Side-chain choices in a minibinder for excinuclease ABC subunit B

The target was excinuclease ABC subunit B from Paracoccaceae, or possibly one domain of it. Its site was mostly helical, with hydrophobic side chains among many charged ones, bordered by strand and loop residues.

Target sequence: MTHPLSRLVLTLPLLLIACGTPQERCIGTATRDLRTLNGLIEESQANLARGFAYEEYTVTRSRWVRCQSAPVRDSKGNLKSGGSYMCLDDYTDTVRRPVSIDLAAERRKLDGMLEKKRELNRVAAAQIEGCKAQFPE

Starting minibinder, 82 residues: GAAEVDAALDILLRAFTGGDARRLERAVRRIERIRRRGGPRPDTRRWFKRVLRLFLAFDAPKLSPSQRRRVERLIRELDADQ

All structures and outcomes here were computed rather than measured, so experiments might disagree.

At the start, binder helix 1 set L13, F16 and T17 against the target stretch from K109 to K116. Binder helix 3 laid W47, R50, L54, A57 and F58 along the target stretch from D33 to E43. Each trial altered the best design so far, the incumbent, and was ranked against it. Residues belong to the binder unless identified as the target's.

1. L13W with F58K ranked far worse, leaving the starting design as incumbent. L13 had rested against target K109 and M113, and F58 against target D33 and L120. The variant could not be placed reliably. Tryptophan may have crowded the first spot, or lysine may have suited the target leucine poorly, but the effects were not separated.

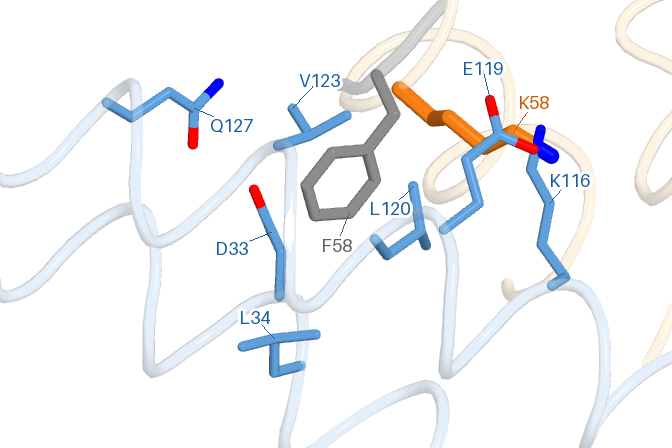
F58K laid onto the earlier pose near target D33 and L120, with the old side chain gray, the new one orange and target residues blue. In every panel, a dashed line is a polar contact in that particular model; only those that persist from model to model count as bonds in the text.

2. R50W ranked far worse and was dropped. The helix 3 arginine had touched target T36 and L40 and formed a salt bridge with target E43. With tryptophan, no dependable binding arrangement emerged, perhaps because a broad, rigid ring could not fit where a flexible chain had.

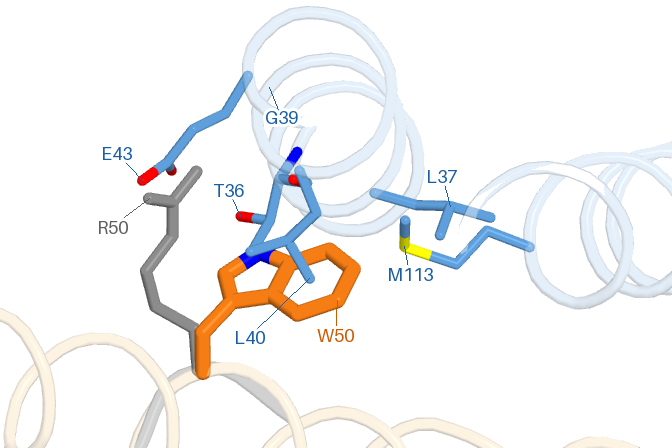
R50W laid onto the earlier pose beside target T36, L40 and E43.

3. Combining L13D and G19Y gave a design that ranked far worse, and neither was kept. Its position on the target was uncertain. Aspartate put a charge where leucine had met target K109 and M113, while tyrosine replaced a loop glycine that grazed target K116. Either lost hydrophobic contact or a strained loop could have been responsible.

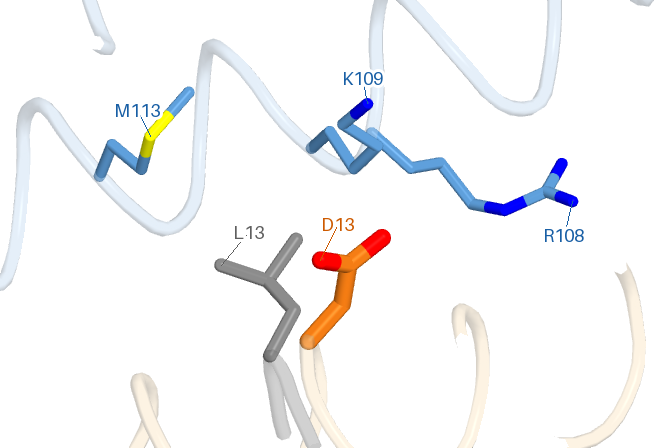
L13D laid onto the earlier pose near target R108, K109 and M113.

4. G18R with D43Y ranked better and became the incumbent. Early in helix 3, D43 had contacted target E55 and hydrogen-bonded to the backbone of target E56. Y43 instead hydrogen-bonded to target N47, E106 and K109 while lying against target A53 and E55. Position 18 made no lasting contact before or after, so tyrosine's longer reach was the likelier cause, although it was never tested alone.

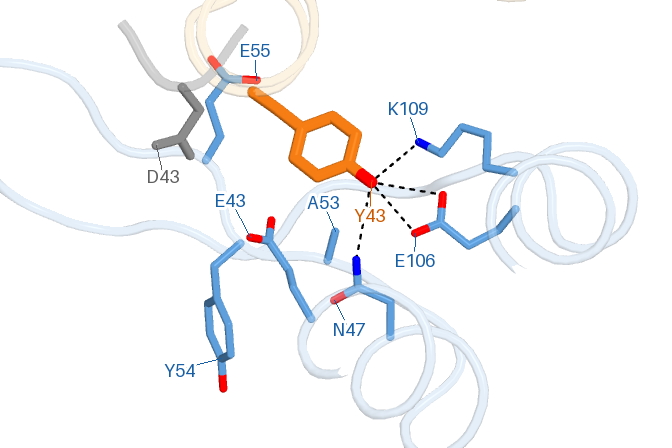
D43Y among target N47, A53, E55, E106 and K109.

5. T17L ranked worse, so threonine stayed. On helix 1, leucine kept the contact with target E115 and added target K116, including a backbone hydrogen bond. Meanwhile F16 lost target L37, and D59 lost its salt bridge to target K116. The neighbors may have been disturbed, but these losses did not clearly explain the result.

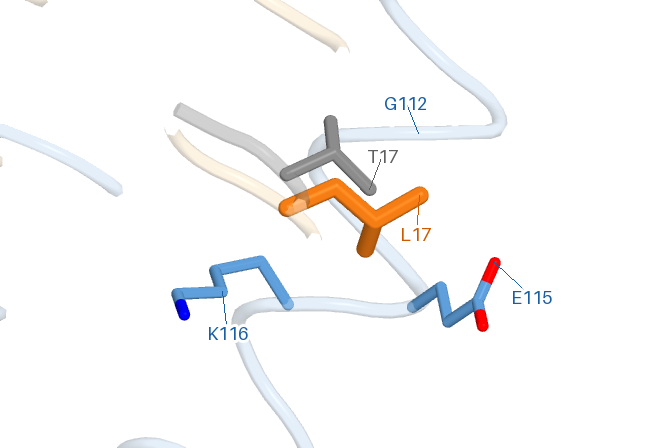
T17L beside target G112, E115 and K116.

6. R41K left the ranking about the same and was not adopted. The loop arginine had formed a salt bridge with target E55, whereas lysine found no stable partner. Elsewhere, Y43 reached target I101 and W47 reached target S44. The bridge seemed dispensable, or else these gains offset it.

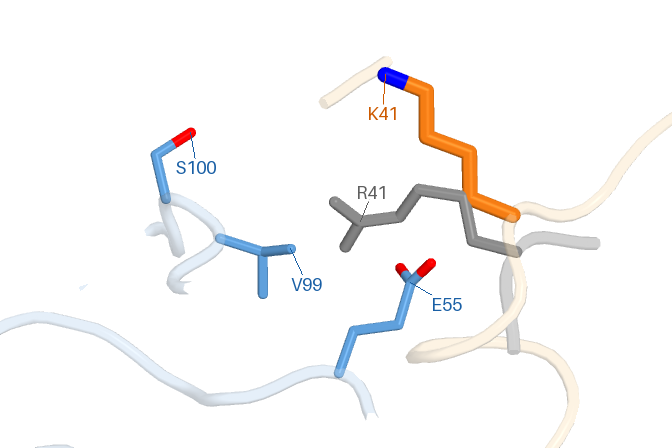
R41K near target E55, V99 and S100.

7. P42V ranked roughly level, and the incumbent stood. Proline, at the start of helix 3, had leaned on target E55, while valine only brushed target E56. That contact apparently contributed little.

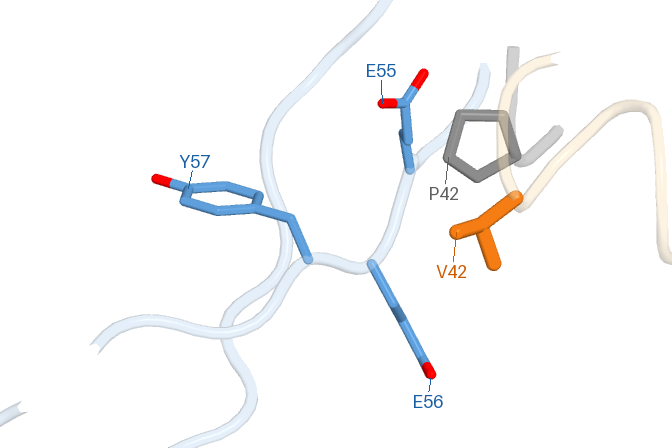
P42V beside target E55, E56 and Y57.

8. W47Y together with A57V ranked far worse and was discarded. W47 had spanned target L40, K109 and M113, but the smaller tyrosine reached only L40. Position 57 touched target D33 either way, and P42 lost target E55. The loss of a ring bridging two target helices was a plausible cause, though valine, which favors helices less than alanine, may have contributed.

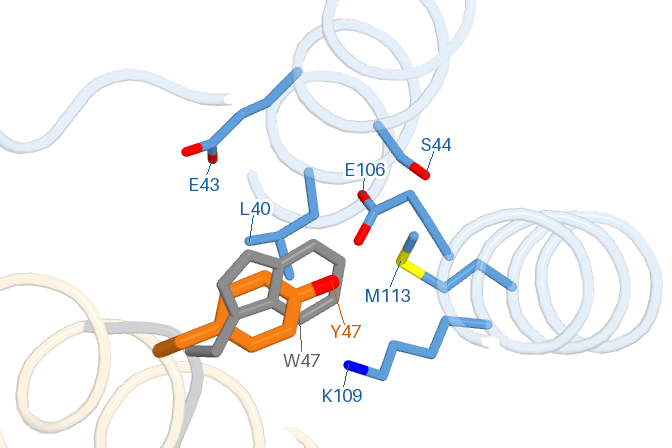
W47Y among target L40, K109 and M113.

9. R50A ranked better and joined G18R and D43Y in the incumbent. Alanine still touched target L40 but gave up the salt bridge to target E43, and Y43 gained contact with target I101. Read alongside R50W, this suggested a tight spot where a small, helix-favoring residue was worth more than a charge pair.

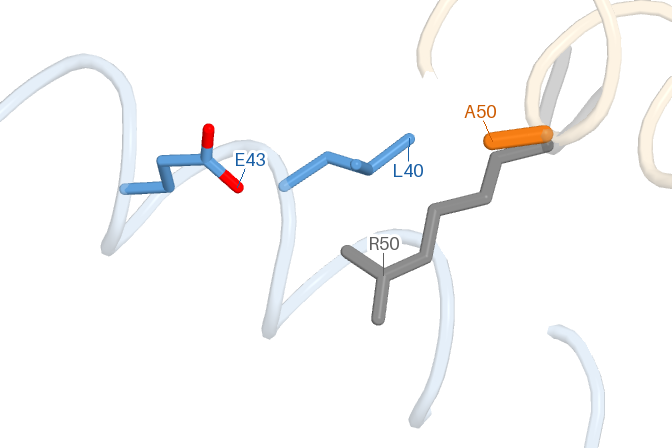
R50A beside target L40 and E43.

10. With W47R the design ranked worse, and tryptophan was retained. Arginine formed a hydrogen bond to target S44 and a salt bridge to target E106, replacing contacts with target L40, K109 and M113 and a hydrogen bond to target E43. L13 gained target M113, but F16 lost target L37. New polar links apparently could not replace the ring's broad nonpolar surface.

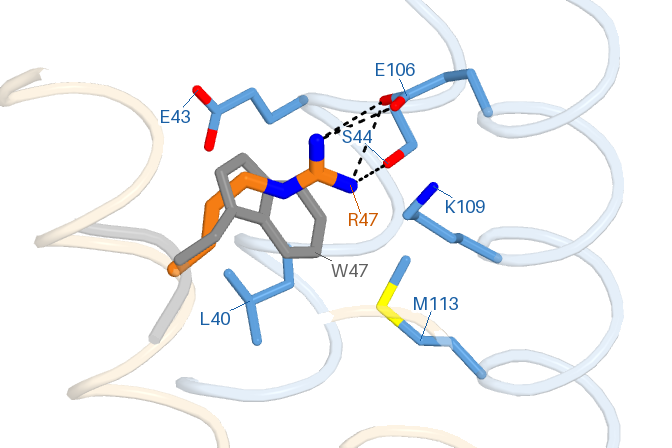
W47R among target L40, S44, E106, K109 and M113.

11. D10G made little difference to the ranking and was left out. The helix 1 aspartate had only skimmed target R108, and glycine made no persistent contact. Y43 lost its hydrogen bond to target E106 and gained contact with target E55, suggesting that this bond was not essential by itself.

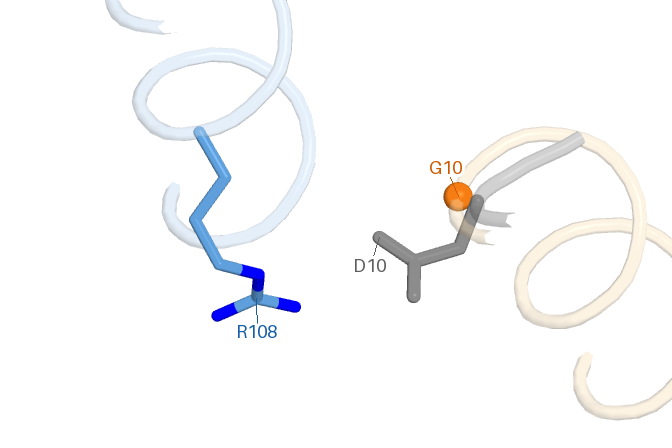
D10G near target R108.

12. T17W ranked about even with the incumbent, which stayed. Threonine had touched target G112 and E115, while tryptophan lay against G112 and hydrogen-bonded to its backbone. F16 traded target L37 for M113, and L9 lost target K109. Since so large a residue was tolerated, bulk alone was unlikely to explain the T17L result.

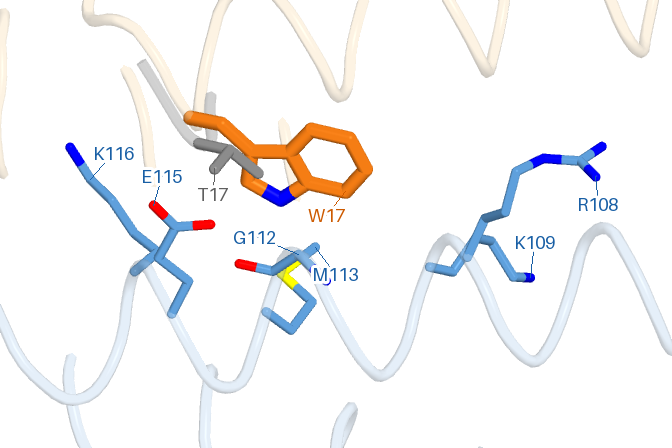
T17W beside target G112, E115 and K116.

13. V51F ranked better and was carried forward. Valine on helix 3 had made no regular contact, whereas phenylalanine reached target K109 and M113, although L9 lost its contact with that lysine. The ring probably filled unused space beside W47, where methionine and the hydrocarbon part of lysine offered a nonpolar surface.

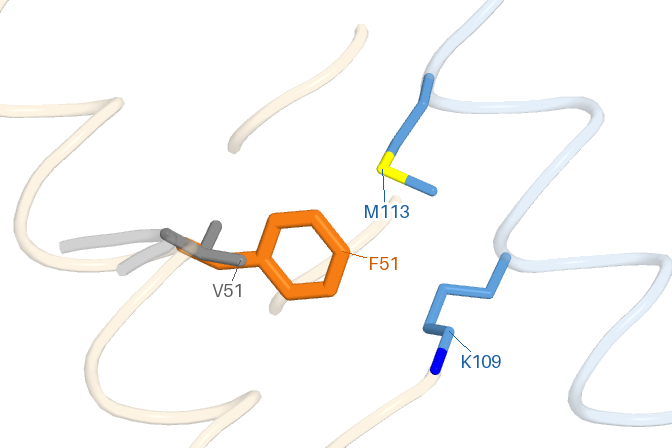
V51F with target K109 and M113.

14. F58L scarcely moved the ranking and was not kept. Late in helix 3, leucine preserved phenylalanine's contacts with target D33 and L120, though L54 lost target L37 and A57 lost target D33. A hydrophobic side chain seemed sufficient here without an aromatic ring.

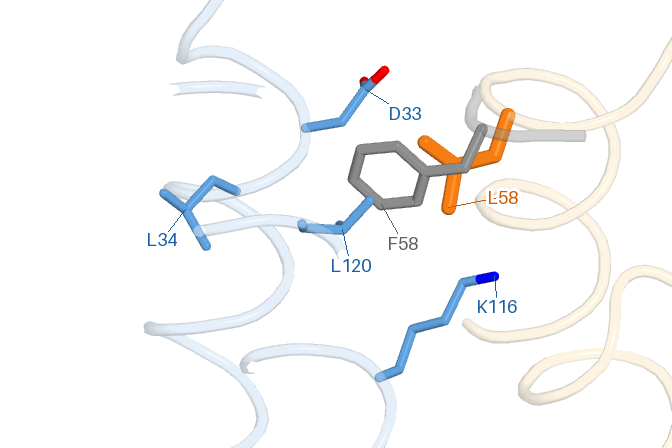
F58L near target D33 and L120.

15. R14M ranked about the same, leaving the incumbent in place. Neither side chain at this helix 1 position engaged the target consistently, which probably explained why removing the charge mattered little.

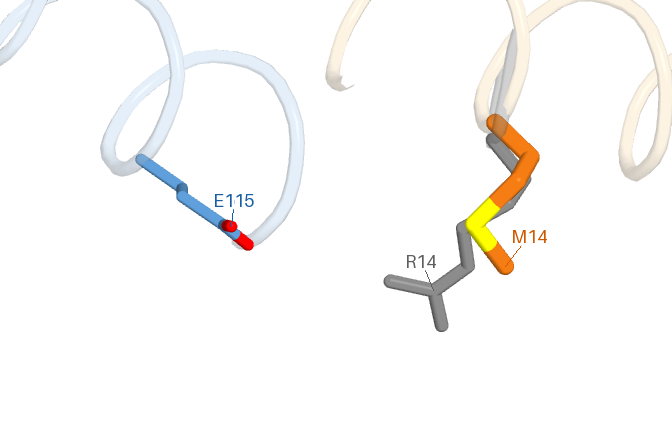
R14M with target E115.

16. G19S produced a near tie and was not adopted. The loop glycine had lightly touched target K116, and serine hydrogen-bonded to it. However, T17 lost target E115 and exchanged its hydrogen bond to target G112 for simple contact, so gains and losses may have canceled.

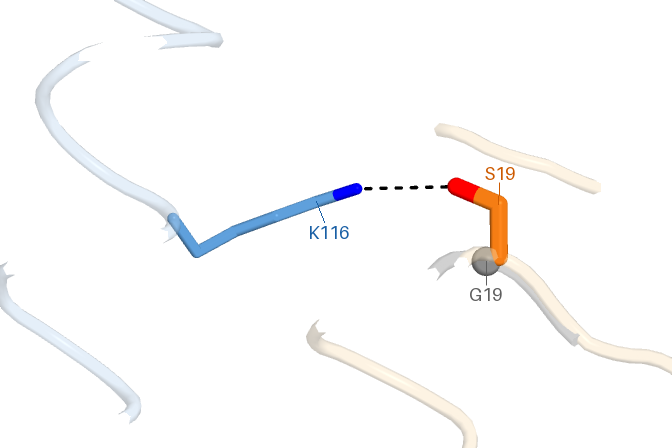
G19S beside target K116.

17. L12V with D59N ranked on a par with the incumbent, and neither was retained. Position 12 had no steady partner in either form. Neutral asparagine lost the salt bridge to target K116, whose backbone hydrogen bond with the binder shifted from F16 to T17. D10 also lost its bridge to target R108, while Y43 gained a backbone hydrogen bond with target E55. These polar links appeared replaceable.

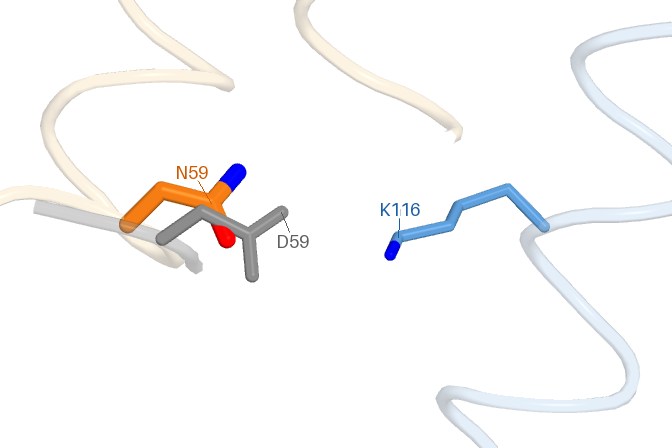
D59N near target K116.

18. D6E with R41K ranked about level, so the incumbent remained. On helix 1, the longer glutamate formed a salt bridge with target R108 but, like aspartate, sat near the negative target D102. Lysine lost the hydrogen bond from R41 to the backbone of target S100. The effects may have been small or opposed.

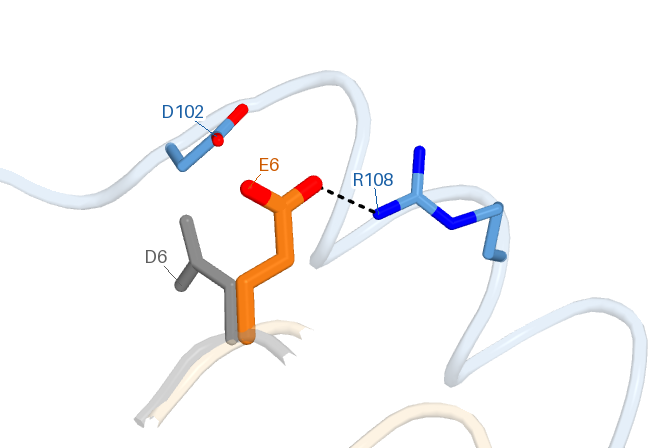
D6E with target D102 and R108.

The best design overall came from trial 13 and carried G18R, D43Y, R50A and V51F. It ranked far better than the start, and its interface was predicted with confidence. In that model, R18 also formed a salt bridge with target E115.

Final sequence: GAAEVDAALDILLRAFTRGDARRLERAVRRIERIRRRGGPRPYTRRWFKAFLRLFLAFDAPKLSPSQRRRVERLIRELDADQ

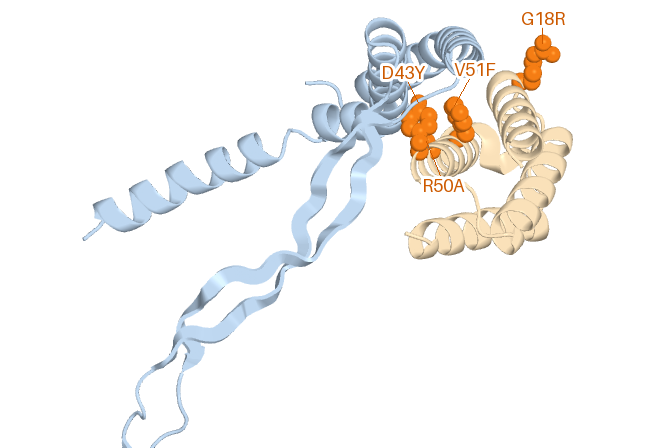
The final complex, with the target pale blue, the binder pale orange and side chains differing from the start as orange spheres.

The predictions favored aromatic coverage of target L40, K109 and M113, supplied by tryptophan at binder position 47 and phenylalanine at 51, with a small alanine at 50. Tyrosine at 43, introduced alongside R18, appeared to suit the polar group of target N47, E106 and K109. Hydrophobic L13, F16, L54 and F58 completed the modelled interface, although 16 and 54 were never varied and leucine also served at 58.

The predictions disfavored tryptophan at 50, arginine at 47 and leucine at 17. Tryptophan or aspartate at 13, tyrosine at 19 or 47, valine at 57 and lysine at 58 were suspect, but were tried only in pairs. Adding or removing peripheral salt bridges and hydrogen bonds generally changed little, so predicted binding seemed to depend most on side chains that fitted the center of the site.